# Designing a nanobody against a Saprospira response regulator

The target is a Saprospira response regulator containing a CheY-like receiver domain and an HTH DNA-binding domain, possibly represented here by one domain.

Target sequence: MQLLILGENKLVSETLVELLAEQSSLALAYLALPACASCWLNEQKEELRQTHIFIINTDNAYEKGVECLKTLRGAYPEAPIFVVDQHESPSLIALCAAAGANAYFSLSGSLNKLEQAISSCLINGQ

Starting nanobody, numbered sequentially along the chain: DVQLVESGGGLVQPGGSLRLSCAASESNFSEHLMAWYRQGPGEQRELVAVIGRRGTQNYADSVKGRFTISRDNAKNMVYLLMSNLRPEDTAVYYCNRFHGGPWGQGTQVTVSS

Predicted complex (target, then binder):
Amino acid sequence: MQLLILGENKLVSETLVELLAEQSSLALAYLALPACASCWLNEQKEELRQTHIFIINTDNAYEKGVECLKTLRGAYPEAPIFVVDQHESPSLIALCAAAGANAYFSLSGSLNKLEQAISSCLINGQ
Amino acid sequence: DVQLVESGGGLVQPGGSLRLSCAASESNFSEHLMAWYRQGPGEQRELVAVIGRRGTQNYADSVKGRFTISRDNAKNMVYLLMSNLRPEDTAVYYCNRFHGGPWGQGTQVTVSS
Repeated sequence: MQLLILGENKLVSETLVELLAEQSSLALAYLALPACASCWLNEQKEELRQTHIFIINTDNAYEKGVECLKTLRGAYPEAPIFVVDQHESPSLIALCAAAGANAYFSLSGSLNKLEQAISSCLINGQ
Repeated sequence: DVQLVESGGGLVQPGGSLRLSCAASESNFSEHLMAWYRQGPGEQRELVAVIGRRGTQNYADSVKGRFTISRDNAKNMVYLLMSNLRPEDTAVYYCNRFHGGPWGQGTQVTVSS
């Protein structure tokens, strides 16, 4: 099982890597959000060959994050894709759900739920 | 309930230094990633620095090289040493766990000539 974190906010994204690396034998990677998600997807063969879980950090990158989400969902209809942001935004939550995110988590109040959701994917093979 | 008490803020000139302290009352303090946040005038609260359970430090680009986060797990304390302060560092500073929770009152830092 491999987990890929995509985000513009390096502090949040790198901290997520540290937090999640302590949970299990997950292989973790962090990359910046691409300017062109479809172009990036075609070029990222090695990182994506074994990726099973995606986390998109929308901090400082609302539009790029949602575009990446749509592109990934189009390419991977069944993949777990989660969104993380420092803040809660009802409009962003709704937009991410419509674009195909499995869940949205705010760092201010729901991060333990992200850890639980990842654990469920590992156990259930979802 | 977790209580967080921030202190050490004040008025300082550009280029000056301050050391912020955060006292946490949580019994499992050492098990959390701890962070400093700040909220400038008219802005949302933003993450500034994080310290991991084993002392790994991460910083926002705007403060890297000028701020140092540290922790003392025996005393349930987190610190932020701020140096070479700039007017844009003016904010209320808060500590909390990385994933947040109940907030303290914060401590005001004002950088002005």

Every structure and binding outcome below is a computer prediction, not a measurement.

## 1. L33I+F98E+G100S

Problem: In the starting nanobody, our first reference, Phe98 of CDR3 rests against target Thr15, Leu107 and Leu111. Binder Leu33 grazes target Thr15 and Leu19, and binder Gly100 grazes Leu107. How does this candidate fare?

Solution: It is predicted to bind far worse, with no reliable pose. A charged glutamate probably suits that greasy patch poorly, though three replacements share the blame.

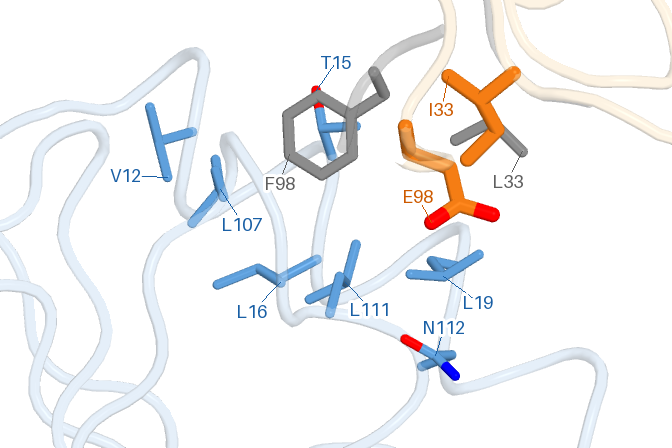
F98E and L33I overlaid on the earlier pose near target Thr15, Leu19 and Leu111, with old side chains gray, new ones orange and target residues blue. Only one of the repeated predictions is pictured each time, with dashes for its possible hydrogen bonds; the description keeps to bonds found in a majority of the models.

## 2. L33I+G52L+N58D

Problem: Binder Leu33 changes again. In CDR2, Gly52 brushes target Glu18, and Asn58 skims Leu11, Glu14, Thr15 and Glu18. What happens?

Solution: The calculation favors this candidate, which becomes the reference. Ile33 settles against target Thr15 and Leu19, Leu52 against Glu18, and Asp58 against Leu11. Fuller packing plausibly outweighs the repulsion between Asp58 and target Glu14.

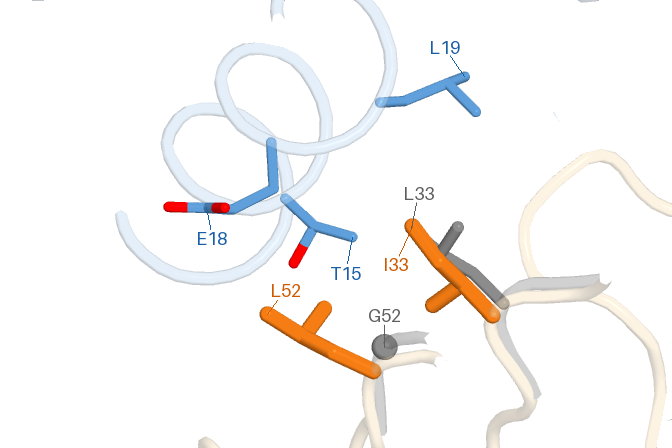
L33I and G52L beside target Thr15, Glu18 and Leu19.

## 3. I33L+Y59E+F98W

Problem: Binder Ile33 meets target Thr15 and Leu19, Tyr59 grazes Leu11, and Phe98 contacts Thr15, Leu16, Leu19, Leu107 and Leu111. Do these replacements help?

Solution: Predicted binding falls sharply, and no dependable pose emerges. Tryptophan's bulk or the added negative charge could be responsible.

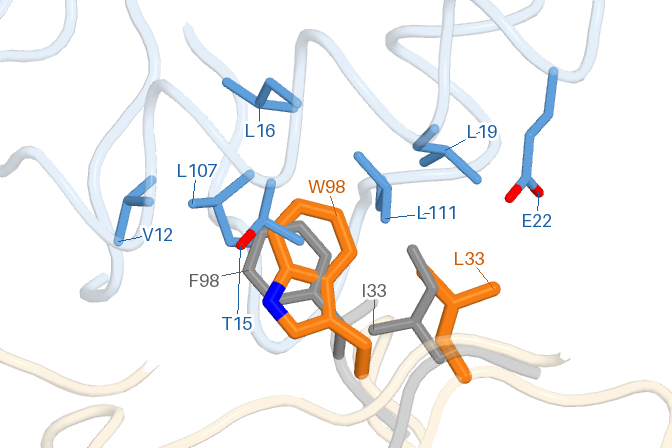
F98W and I33L with target Thr15, Leu19 and Leu111.

## 4. I33V+Q57I+G101K

Problem: Binder Ile33 lies against target Thr15 and Leu19, Gln57 has no steady partner, and Gly101 brushes Ser108. What follows?

Solution: The candidate is predicted to bind more weakly. Val33 keeps only target Leu19, while Ile57 and Lys101 add no contact. Binder Asp61 gains a salt bridge to target Lys10, but framework contacts with Gln86 and His87 disappear, perhaps costing more.

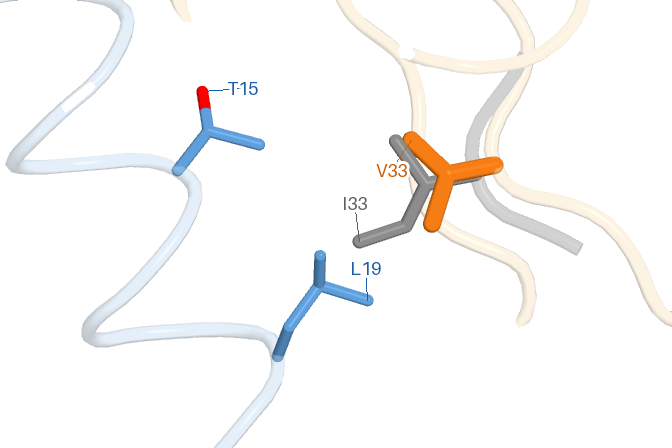
I33V beside target Thr15 and Leu19.

## 5. V50S+L52T+D58Q

Problem: Binder Val50 covers target Leu11 and Thr15, Leu52 meets Glu18, and Asp58 touches Leu11 near Glu14. Are neutral polar residues preferable?

Solution: The calculation disfavors them. Ser50 and Gln58 hydrogen-bond to target Thr15, and Thr52 retains Glu18, but neither 50 nor 58 now reaches Leu11. The new bonds may not repay that lost hydrophobic contact.

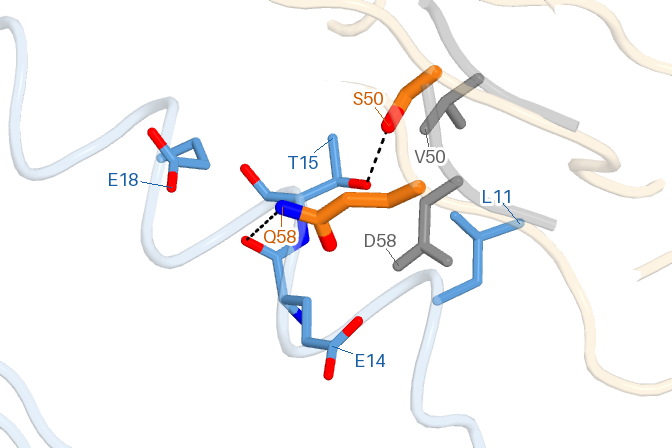
D58Q and V50S with target Leu11, Glu14 and Thr15.

## 6. D58Y

Problem: Binder Asp58 contacts target Leu11 and sits near like-charged Glu14. How does an aromatic ring do here?

Solution: Tyrosine is predicted to diminish binding. It hydrogen-bonds to target Glu18 but leaves Leu11, while binder Ile33 loses Thr15. The ring may be too large for this spot.

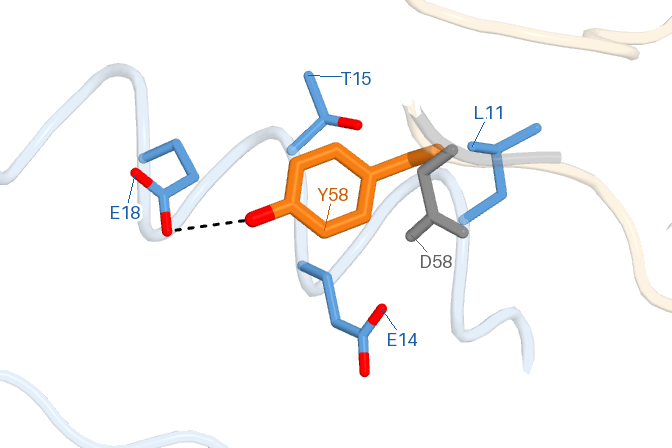
D58Y among target Leu11, Glu14 and Glu18.

## 7. I33V+H99F+G101N

Problem: Binder Ile33 contacts target Thr15 and Leu19, His99 leans on Leu111, and Gly101 skims Ser108. What is the net effect?

Solution: The replacements are predicted to be tolerated, with little change, so the reference stays. In a shifted pose, Phe99 reaches target Val12, Gln86, Leu107 and Ser108, and Asn101 still only skims Ser108. Val33 loosens and framework contacts with target His87 vanish, so gains and losses may cancel.

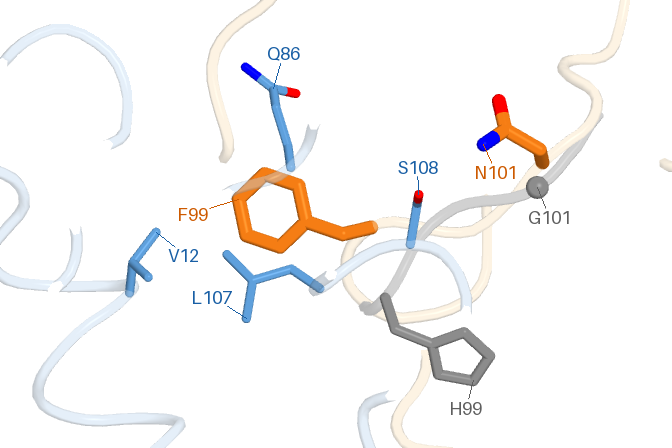
H99F and G101N near target Val12, Leu107 and Ser108, with the old binder overlaid on the new pose.

## 8. D58V

Problem: Binder Asp58 still sits by target Leu11 and Glu14. What does a small, branched hydrophobe do?

Solution: Valine is predicted to boost binding and joins the reference. It fits against target Leu11, Glu14 and Glu18, probably relieving repulsion while keeping the hydrophobic contact that tyrosine lost. The pose shifts, giving up framework contacts with target His87 as binder Arg53 forms a salt bridge with Glu115.

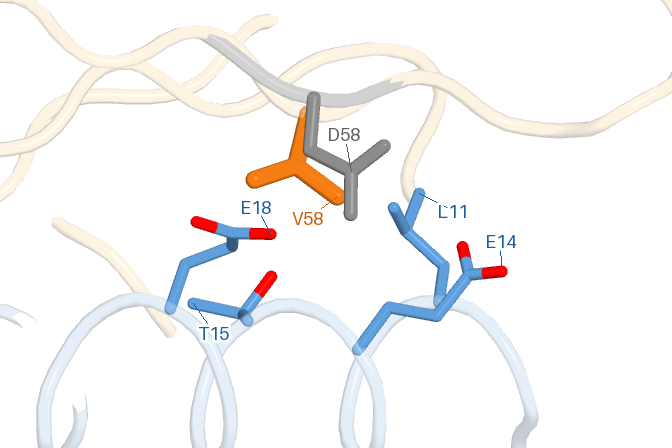
D58V among target Leu11, Glu14 and Glu18, with the old binder overlaid on the new pose.

## 9. L52R+F98L+H99S

Problem: Binder Leu52 lies along target Glu18 and Glu22. Phe98 contacts Val12, Thr15 and Leu111, and His99 contacts Val12, Gln86, Leu107 and Ser108. How does the exchange turn out?

Solution: It is predicted to be severely damaging, leaving no trustworthy pose. Arginine might complement the glutamates, but shrinking both CDR3 rings likely sacrifices too much packing.

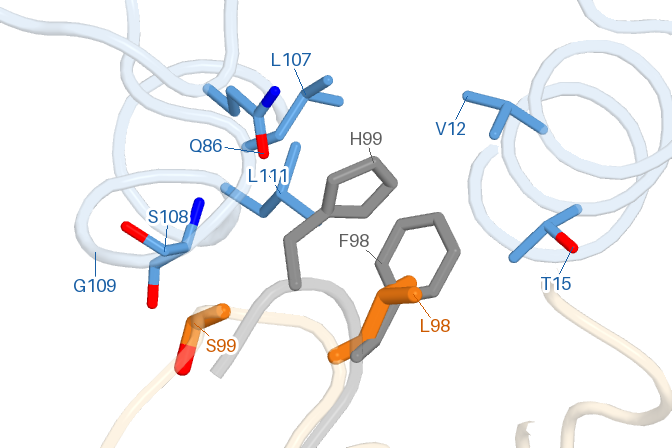
F98L and H99S overlaid on the earlier pose near target Val12, Leu107 and Leu111.

## 10. L52F+R53H+F98Q

Problem: Binder Leu52 touches target Glu18 and Glu22, Arg53 pairs with Glu115, and Phe98 covers Val12, Thr15 and Leu111. What is the result?

Solution: Much weaker binding is predicted, again without a credible pose. Histidine probably cannot sustain the salt bridge, and glutamine is a polar substitute for a hydrophobic ring.

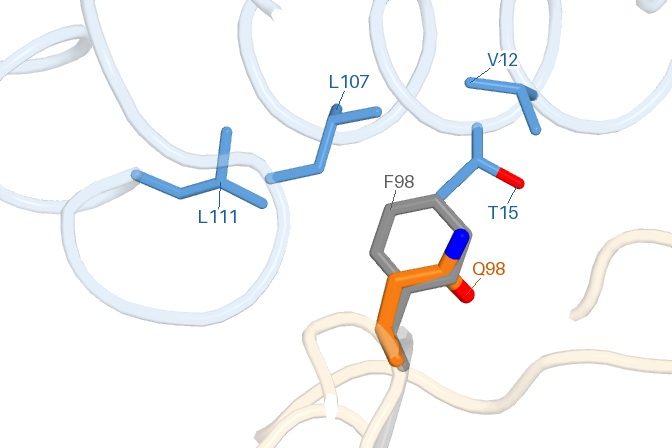
F98Q overlaid on the earlier pose near target Val12, Thr15 and Leu111.

## 11. R54G

Problem: Binder Arg54 makes only glancing contact with target Glu22. Does its side chain matter?

Solution: Removing it is predicted to diminish binding greatly. Gly54 has no steady partner, binder Thr56 and Val58 lose target Glu18, and binder Asp61 loses packing with Lys10. The old contact hardly explains this, but glycine may loosen CDR2, or the charge may matter near this acidic helix.

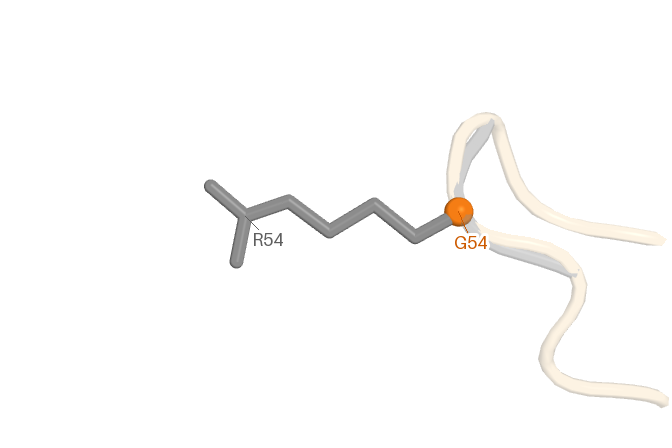
R54G, with the old binder overlaid on the new pose and no target residue near enough to draw.

## 12. H32Y+I33L+H99F

Problem: Binder His32 has no lasting target contact, Ile33 touches Leu19, and His99 meets Val12, Gln86, Leu107 and Ser108. How does this trio compare?

Solution: It is predicted to bind more tightly and becomes the reference. All three positions keep their contact patterns, while binder Val50 gains target Thr15. Phenylalanine may suit target Val12 and Leu107 better than histidine, but its effect is not isolated, and candidate 7 carried it without a net gain.

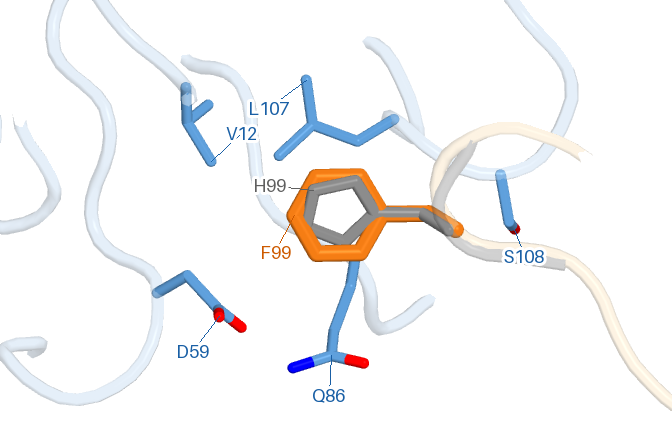
H99F with target Val12, Gln86, Leu107 and Ser108.

## 13. R53M+T56S+V58L

Problem: Binder Arg53 bonds to target Asn112 and Glu115, Thr56 touches Glu18, and Val58 spans Leu11, Glu14, Thr15 and Glu18. What do these replacements bring?

Solution: The calculation strongly disfavors them. Ser56 hydrogen-bonds to target Glu18, but Met53 merely grazes Leu19, and Leu58 loses Leu11 and Thr15. Binder Lys64 also loses its salt bridge to target Glu14. Lost charge pairing and poorer fit probably both contribute.

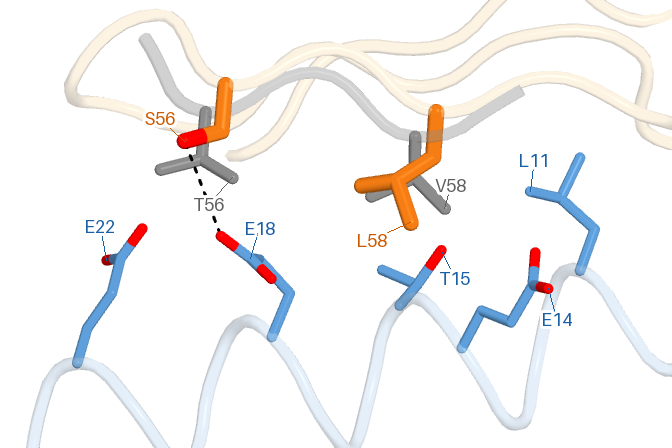
V58L and T56S with target Leu11, Glu14 and Glu18.

## 14. T56Y+F98W+F99L

Problem: Binder Thr56 meets target Glu18, while Phe98 and Phe99 together cover Val12, Thr15, Gln86, Leu107, Ser108 and Leu111. Does redistributing bulk pay?

Solution: This candidate is predicted to bind much worse. Tyr56 hydrogen-bonds to target Glu18 and Trp98 adds Leu16, but Leu99 loses Val12 and Ser108. Binder Val50, Arg53 and Val58 each shed a contact, suggesting a disturbed overall fit.

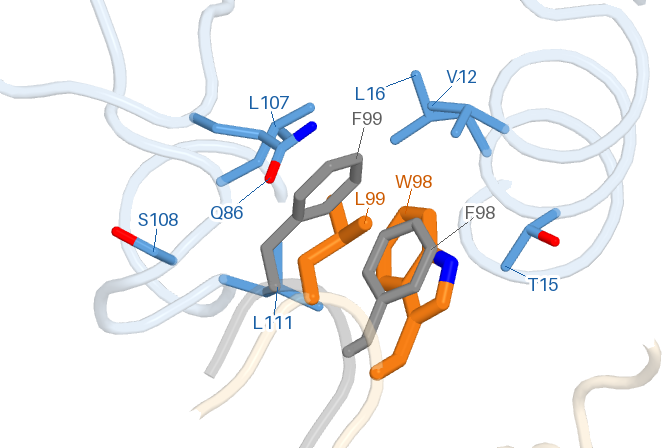
F98W and F99L with target Val12, Leu16, Leu107 and Leu111.

## 15. L52H

Problem: Binder Leu52 lies across target Glu18, Leu19 and Glu22. How does a polar ring compare?

Solution: Predicted binding is far weaker. His52 hydrogen-bonds to the target backbone at Thr15 and Leu19, yet leaves Glu22, and binder Val58 loses Thr15. Leucine's nonpolar shape may fit better, since a helix backbone is already largely hydrogen-bonded.

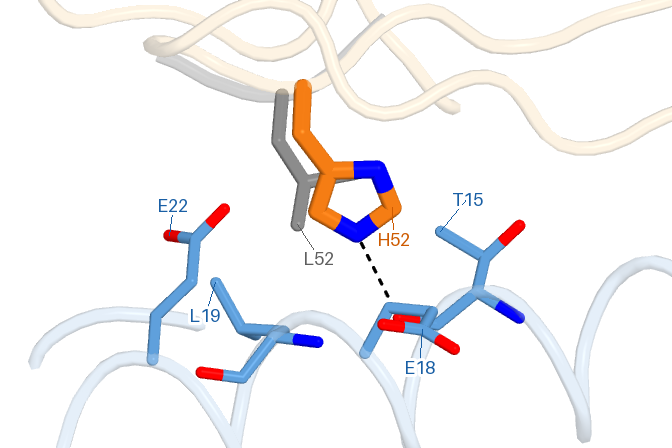
L52H beside target Thr15, Glu18, Leu19 and Glu22.

## 16. R53Y+R54K+F99N

Problem: Binder Arg53 engages target Asn112 and Glu115, Arg54 brushes Glu22, and Phe99 contacts Val12, Gln86, Leu107 and Ser108. Where does this candidate land?

Solution: It is predicted to be very damaging. Tyr53 rests on target Leu19 instead, Lys54 finds no steady partner, and Asn99 retains only Leu107. Losing both the salt bridge and the aromatic packing is the likely cause.

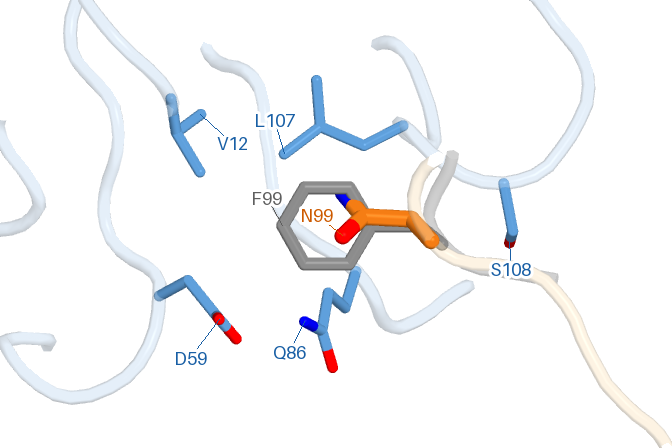
F99N with target Val12, Gln86, Leu107 and Ser108.

## What this target wants

Candidate 12 is the best overall, predicted to bind far better than the start through a confidently modelled interface. It carries H32Y+G52L+N58V+H99F, with position 33 back at leucine.

Final nanobody: DVQLVESGGGLVQPGGSLRLSCAASESNFSEYLMAWYRQGPGEQRELVAVILRRGTQVYADSVKGRFTISRDNAKNMVYLLMSNLRPEDTAVYYCNRFFGGPWGQGTQVTVSS

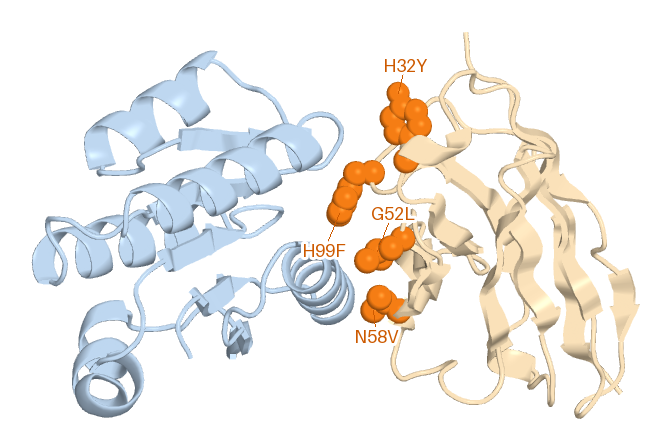
The final complex, with the target pale blue, the binder pale orange and side chains that differ from the start as orange spheres.

The predictions favor nonpolar side chains along the target helix from Leu11 to Glu22, supplied by binder Leu33, Leu47, Val50, Leu52 and Val58. Single replacements support valine over aspartate or tyrosine at 58, and leucine over histidine at 52.

In CDR3, they favor phenylalanines at 98 and 99, covering target Val12, Leu107 and Leu111. Every candidate replacing Phe98 is predicted to bind far worse, although each carries other changes too.

Around this core, the favored design pairs binder Arg53 with target Glu115, Asp61 with Lys10, and Lys64 with Glu14. It also keeps binder Arg54, despite that residue's sparse contact.

The calculations argue against glycine at 54, acid or extra bulk at 58, and trading snug hydrophobic packing for additional hydrogen bonds.